The target was a bacterial type 11 methyltransferase.

Target sequence: MLKEVGRKVIPLSIARPLQGIVNLSKPERHECNLCGHSGRFLPFGSPPRRGAACAKCDSKERHRLVALWVNDNASVVDGARILHFAPERFLESVFRSRAGEYRSADLFPGAAEIVLNIESIDLPDESVDLVVCAHVLEHVDDGKALREIHRILAPGGRALLLFPIVEGWDHTYENPAHTSTADRIRYFGQADHVRMFGRDVRDRIAEAGFTLTEFTAEEPNVARYGLLRGEKIFIATKDA

Starting minibinder: MSYHHTEMKDDKGDEVEVFFFRINGRVFVALYKDGIYRIYERYGMSDKEFLDEEDTLEEVKEFLKQFQ

In silico complex, binder last:
Amino acid sequence: MLKEVGRKVIPLSIARPLQGIVNLSKPERHECNLCGHSGRFLPFGSPPRRGAACAKCDSKERHRLVALWVNDNASVVDGARILHFAPERFLESVFRSRAGEYRSADLFPGAAEIVLNIESIDLPDESVDLVVCAHVLEHVDDGKALREIHRILAPGGRALLLFPIVEGWDHTYENPAHTSTADRIRYFGQADHVRMFGRDVRDRIAEAGFTLTEFTAEEPNVARYGLLRGEKIFIATKDA
Amino acid sequence: MSYHHTEMKDDKGDEVEVFFFRINGRVFVALYKDGIYRIYERYGMSDKEFLDEEDTLEEVKEFLKQFQ
């Protein structure tokens, strides 16, 4: 009974961590290109970002950004053999409906359809056409991961890479205490990034053998779809 | 409702039991420590959103039925 009373104070919708001051009386209005909602968007994150979450489907800026890229690049996605690391439901729904073959992968059993370590991918050379890798590389040995992604991609294949980046930094910061084993697990808060990428992440991607292009959240799409201005999809292409 | 159970260590080195549930493409994690299951939805490797607490695994499963 007391536990249920406590939970009833927090709505059935996902309880948002409102640790900072958030002015919920100033609604952000956008269109969600995932679910079709047009109206209020809600804050999300720590610290909270205004208009980050669709009030209907709960998609975030990155999910809507990826959906835009997919819509512009149907010829790359439709019918492709797709491997999606650390799957998110919004991205899975976008890719699975278009793929010729879709597989989700995670280091931990039960978190995805197959168990793979991105630093040592147990798949054949040139066996996939598209890799989706959002918010993974900052937690692992990115050099090993990028080389393995390059190996498993067919010629002309692509990797969609998303990660936090500090464009004001020439060089990536790495915490030496966290550069070893990729089995590090973070379930209890505190950011556990092995590194924070600077502008030289582009050199790291190129060193793995990729040609790089970038898809950037910019106007008018930022205002229309509630994107995070300047957020990027890094599109790493394996030469034909 | 299927799940995968494993054991891990938290930031302090204490044992935590971890239960992964995949439901309609969504990944939920129940972390058990000191008699309490804390339920999260996972977004990527480290990004997660707290949903609720329960006292038993059966109550976790019952809570998660809303996502089926």

All structures and outcomes here were computed predictions, and none was confirmed by experiment.

## Round 1: positions 21, 22, 41 and 55

F21V+R22K+E41Q+D55H came out behind the starting design in the prediction. Neither sequence could be placed reliably on the target, so contacts could not explain the difference. The starting design remained the parent sequence.

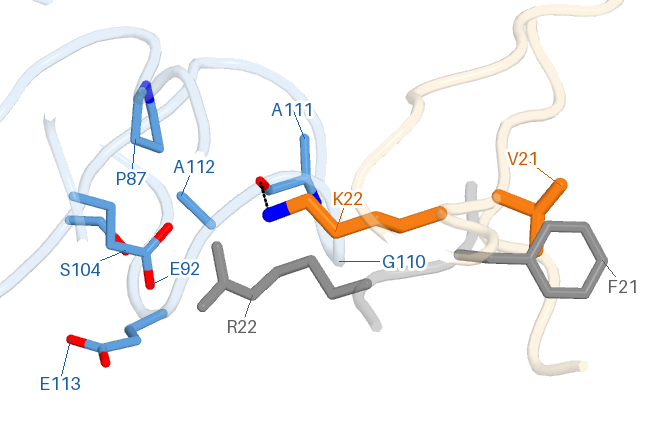
R22K and F21V near target Glu92 and Ala112, with old side chains in gray, new ones in orange and target residues in blue. The close-ups each come from a single predicted structure, whose polar contacts are dashed; the text goes by what most predictions agree on, which may be fewer bonds.

## Round 2: positions 6, 31, 47 and 48

T6I+L31K+D47E+K48L was predicted to be helpful and became the parent sequence. The binder now adopted a defined position, with Ile6 against target Phe108 and Lys31 against target Phe188. Its Leu48 only grazed target Gly189, and Glu47 had no consistent partner. Isoleucine suits an aromatic surface better than polar threonine does, which may have contributed, although no change was tested alone.

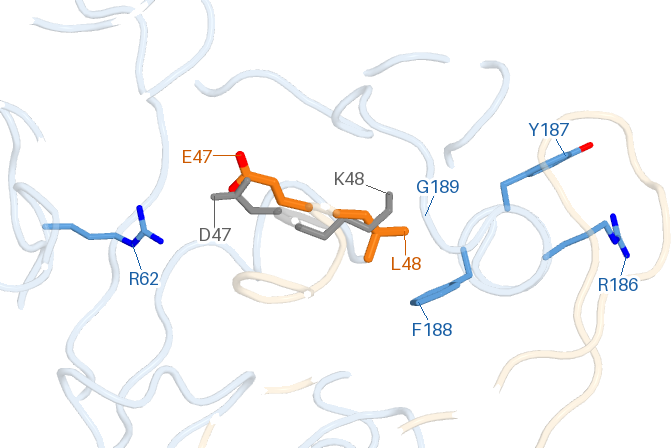
K48L and D47E with target Arg62, Phe188 and Gly189.

## Round 3: positions 9, 10, 22 and 31

K9R+D10E+R22S+K31R underperformed in silico and was dropped. In the parent sequence, Arg22 on strand 2 formed a salt bridge with target Glu92 and rested on target Ala112, despite the like charge of target Arg96 nearby. Serine is too short and neutral to replace that bridge. However, binder Lys9 and Lys31 had also touched target Arg186 and Phe188, so the variant's uncertain placement had several possible causes.

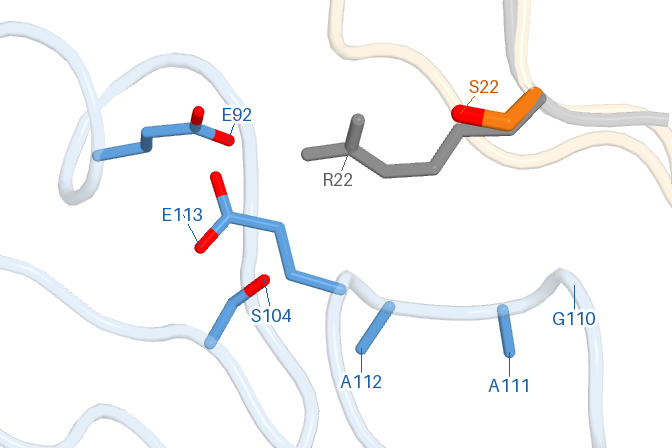
R22S with target Glu92 and Ala112.

## Round 4: positions 5 and 11

H5S+D11K came out ahead in the prediction and was carried forward. The binder's loop residue Asp11 had only brushed target Tyr187 and Gln190, whereas Lys11 lay against Gln190, perhaps through its longer reach. Position 5 stayed off the interface, and binder His4 lost a hydrogen bond to the backbone of target Gly110.

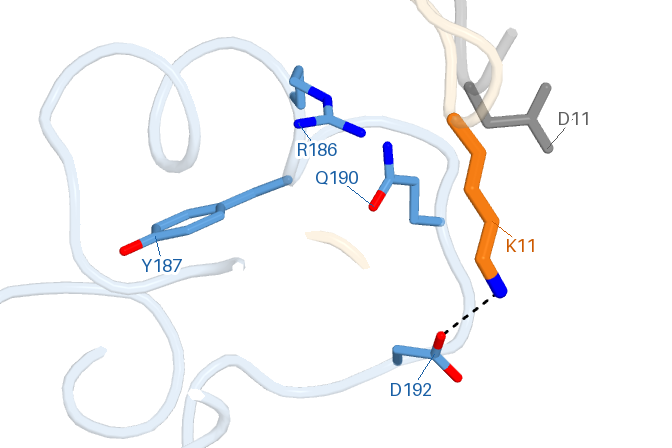
D11K with target Tyr187, Gln190 and Asp192.

## Round 5: positions 8, 18 and 22

M8V+V18W+R22P was expected to hurt, and the parent sequence stood. No dependable complex emerged. Binder Met8 had spanned target Phe108 and Phe188, a reach valine probably lacks, while Val18 had made no regular contact. Proline at 22 removed the charge that paired with target Glu92 and may also have disrupted the strand's backbone hydrogen bonding.

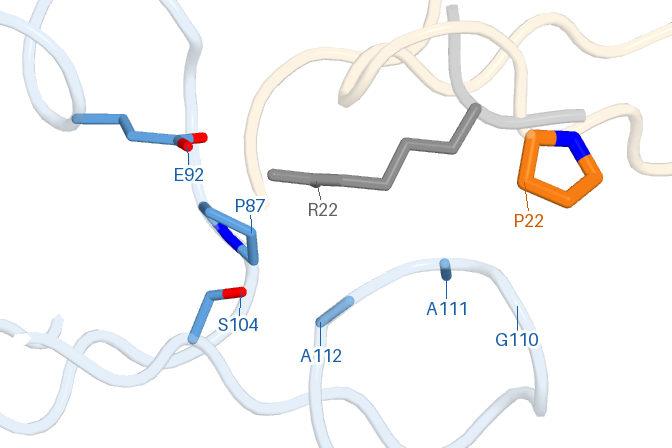
R22P with target Pro87, Glu92 and Ala112.

## Round 6: positions 10, 22, 29 and 48

D10N+R22Y+V29L+L48H fell far behind in the prediction and was discarded. Its position on the target was unresolved. Binder Asp10, Val29 and Leu48 had made little or no contact, so a plausible cause was the loss of Arg22, whose salt bridge to target Glu92 tyrosine cannot reproduce. Effects on the binder's own fold also remained possible.

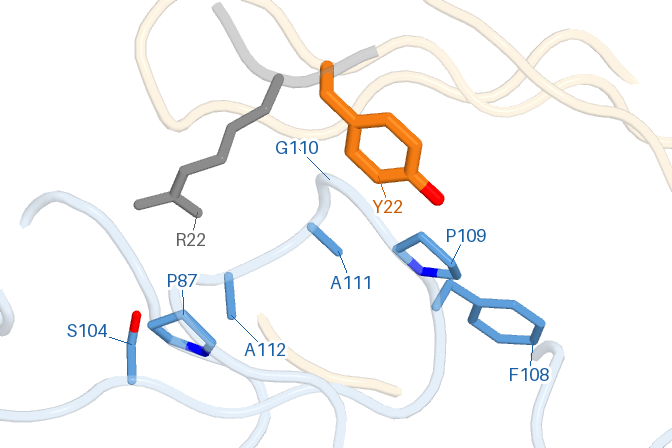
R22Y with target Pro87, Ala111 and Ala112.

## Round 7: positions 20, 45, 51 and 53

F20R+M45V+L51H+E53Y was predicted to be very harmful and was not kept. Binder Phe20 had nestled against target Phe108, Gly110 and Phe188, Met45 against target Val136, His139 and Val140, and Leu51 against target Leu12. The variant had no convincing binding mode. Putting a charge into the aromatic patch probably cost packing, as may the shorter side chain at 45 and the more polar one at 51.

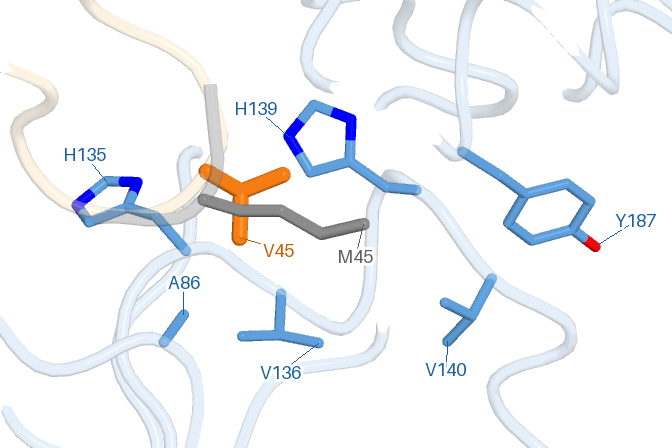
M45V with target Val136, His139 and Val140.

## Round 8: positions 4, 44 and 49

H4K+G44T+E49L outperformed the parent sequence by a wide margin in silico and replaced it. Binder Gly44 had only skimmed target Ala86 and Glu88, whereas Thr44 supplied a side chain that met target His135. Lys4 kept the histidine's contacts with target Pro109 and Gly110, and Leu49 had no stable partner. Elsewhere, binder Glu47 gained a salt bridge to target Arg62, while Met45 left target Val140. The threonine's packing offered a reasonable, though unproven, explanation for the gain.

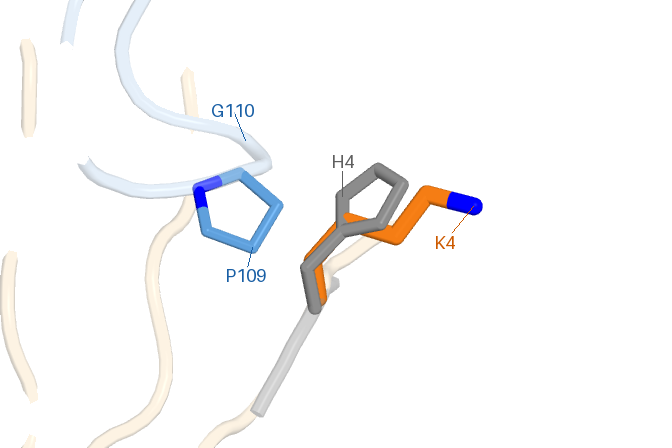
H4K with target Pro109 and Gly110.

## Round 9: positions 6, 11, 22 and 43

I6V+K11D+R22E+Y43N was expected to hurt badly and was rejected. Binder Lys11 had by then formed a salt bridge with target Asp192, and Arg22 still paired with target Glu92, so the charge reversals probably turned attraction into repulsion. The other changes shrank side chains that had covered target Phe108 and Pro109 (Ile6) and target Phe44 (Tyr43). The variant could not be positioned with confidence.

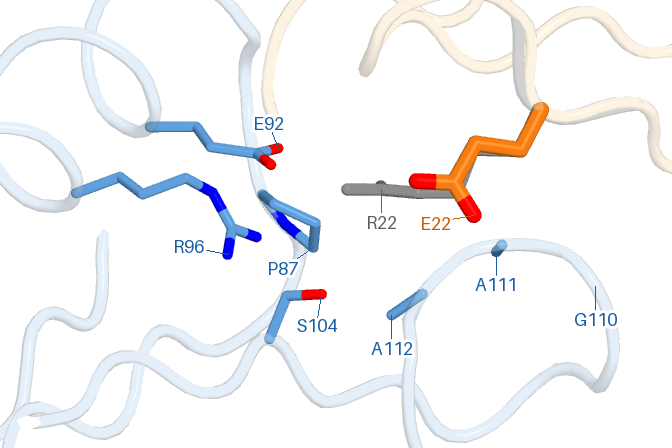
R22E laid onto the parent sequence's pose, with target Glu92 and Arg96.

## Round 10: positions 2, 43, 54 and 58

The prediction put S2K+Y43E+E54F+E58D ahead, making it the parent sequence. Of the new residues, only Glu43 consistently touched the target, so it was the likeliest contributor. It retained the tyrosine's contact with target Phe44 and added salt bridges to target Lys60 and Arg62, plus a backbone hydrogen bond to Arg62. An acid apparently suited this basic patch even with target Glu88 close by. Binder Glu47 gave up its own bridge to Arg62, while Leu49 reached target Phe44.

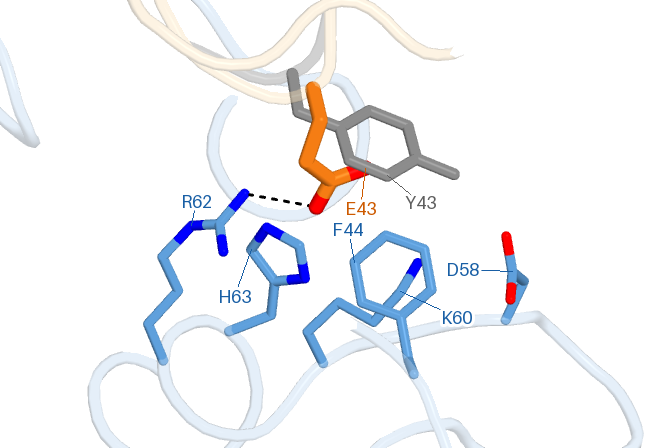
Y43E with target Phe44, Lys60 and Arg62.

## Round 11: positions 7, 45 and 67

E7I+M45I+F67Y was expected to help and was retained. Binder Met45 had touched target Ala86 and His139, and Ile45 kept only His139. Its neighbor Ser46 now leaned on that histidine and hydrogen-bonded to it, suggesting that the branched isoleucine shaped the loop favorably. Positions 7 and 67 made no lasting contact but could have acted indirectly.

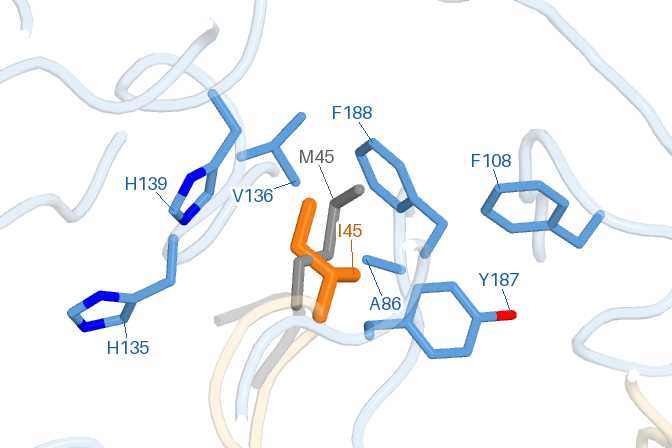
M45I with target Ala86, Val136 and His139.

## Round 12: positions 11, 25 and 44

With K11M+G25L+T44G, the design underperformed in silico, leaving the parent sequence in place. Lys11 no longer had a steady partner, and Met11 found target Arg184, while Leu25 settled on target Arg89 and Glu92. However, restoring glycine at 44 gave up the packing on target His135. The binder shifted, and its Glu43 lost the packing on target Phe44 and Lys60 and the backbone hydrogen bond to Arg62. These losses on strand 4 seemingly outweighed the new contacts.

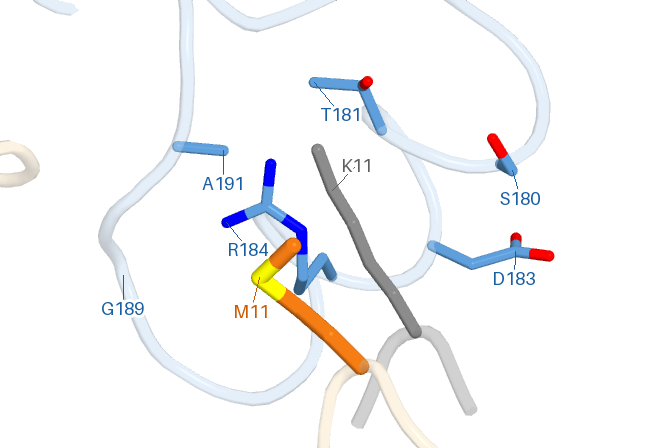
K11M with target Asp183 and Arg184.

## Round 13: positions 4, 40 and 42

K4W+Y40Q+R42N came out far behind in the prediction and was set aside. It had no trustworthy placement. Asparagine could not maintain binder Arg42's salt bridge with target Asp106, and tryptophan may have been too bulky where Lys4 met target Pro109 and Gly110. Binder Tyr40 had no regular target contact but might have supported the fold.

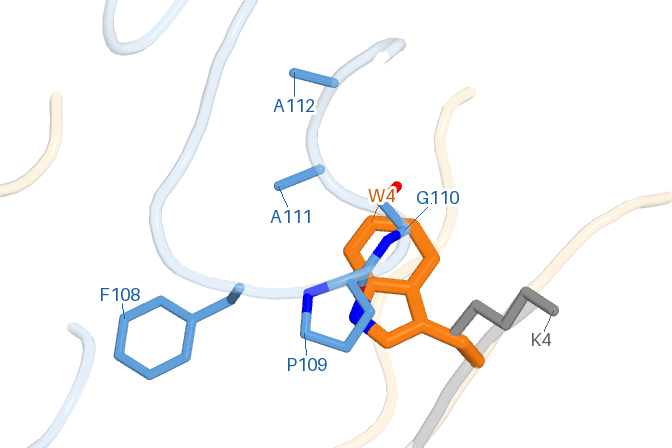
K4W laid onto the parent sequence's pose, with target Pro109 and Gly110.

## Round 14: positions 11, 45, 48 and 49

K11A+I45L+L48F+L49D was predicted to be harmful and was not adopted. Leu45 touched target Ala86 and Val136 as well as His139, Phe48 reached target Phe188, and Ala11 brushed target Tyr187. But Asp49 lost the leucine's contact with target Phe44, and the binder moved, with Glu43 losing its packing and its salt bridge to target Lys60. Extra hydrophobic contact elsewhere apparently did not compensate.

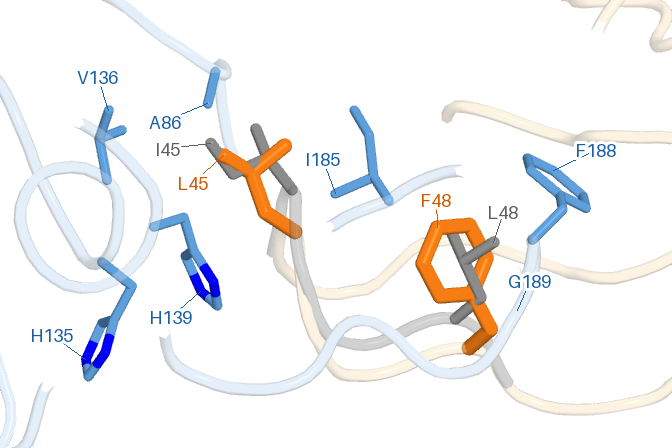
I45L and L48F with target Val136, His139 and Phe188.

## Round 15: positions 11 and 49

K11S+L49V was predicted to be harmless, finishing about level, so the parent sequence stayed. Val49 preserved the nonpolar contact with target Phe44, and Ser11 rested on target Tyr187. Binder Met8 and Glu43 gained packing on target Ile185 and Arg62, respectively, while Ser46 lost its packing on target His139. These differences may simply have balanced out.

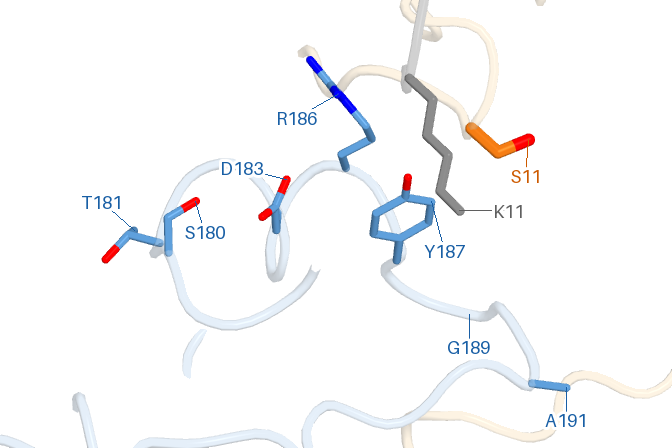
K11S with target Arg186 and Tyr187.

## The resulting design

The best design was the one from round 11, which combined the changes of rounds 2, 4, 8, 10 and 11. It came out far ahead of the start in the prediction, with a confidently modelled interface.

Final sequence: MKYKSIIMKDKKGDEVEVFFFRINGRVFVAKYKDGIYRIYERETISELLFLDEFDTLDEVKEFLKQYQ

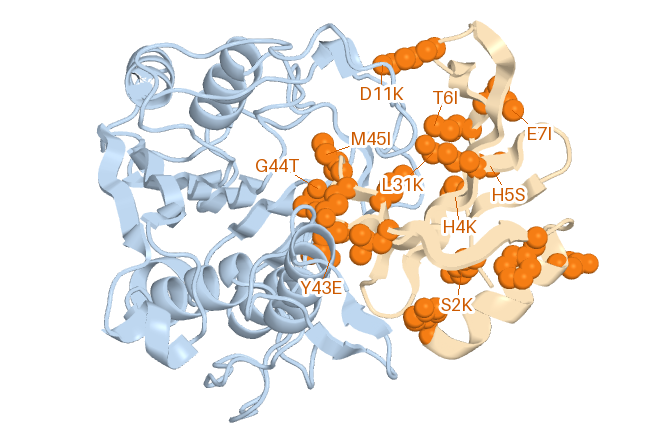
The whole final complex, with the target in pale blue, the binder in pale orange and side chains that differ from the start as orange spheres.

## What the target wanted from a binder

The predictions favored hydrophobic side chains at binder positions 6, 8 and 20 (isoleucine, methionine and phenylalanine) around target Phe108, with Met8 extending to target Phe188 and Lys4 lying along target Pro109 and Gly110. They also favored complementary charges: binder Arg22 for target Glu92, Arg42 for target Asp106, and Glu43 for target Lys60 and Arg62. Compact side chains suited the target's histidines, with binder Thr44 on His135 and both Ile45 and the hydrogen-bonding Ser46 on His139. Either leucine or valine at 49 served against target Phe44.

Because changes always came in groups, these preferences remained inferences. The predictions disfavored every variant that replaced Arg22, as well as those that put a charge at 20, shortened Met8, removed Arg42 or returned position 44 to glycine. They also went against added hydrophobic contacts when these came with a shift that loosened binder Glu43 from target Phe44 and Lys60.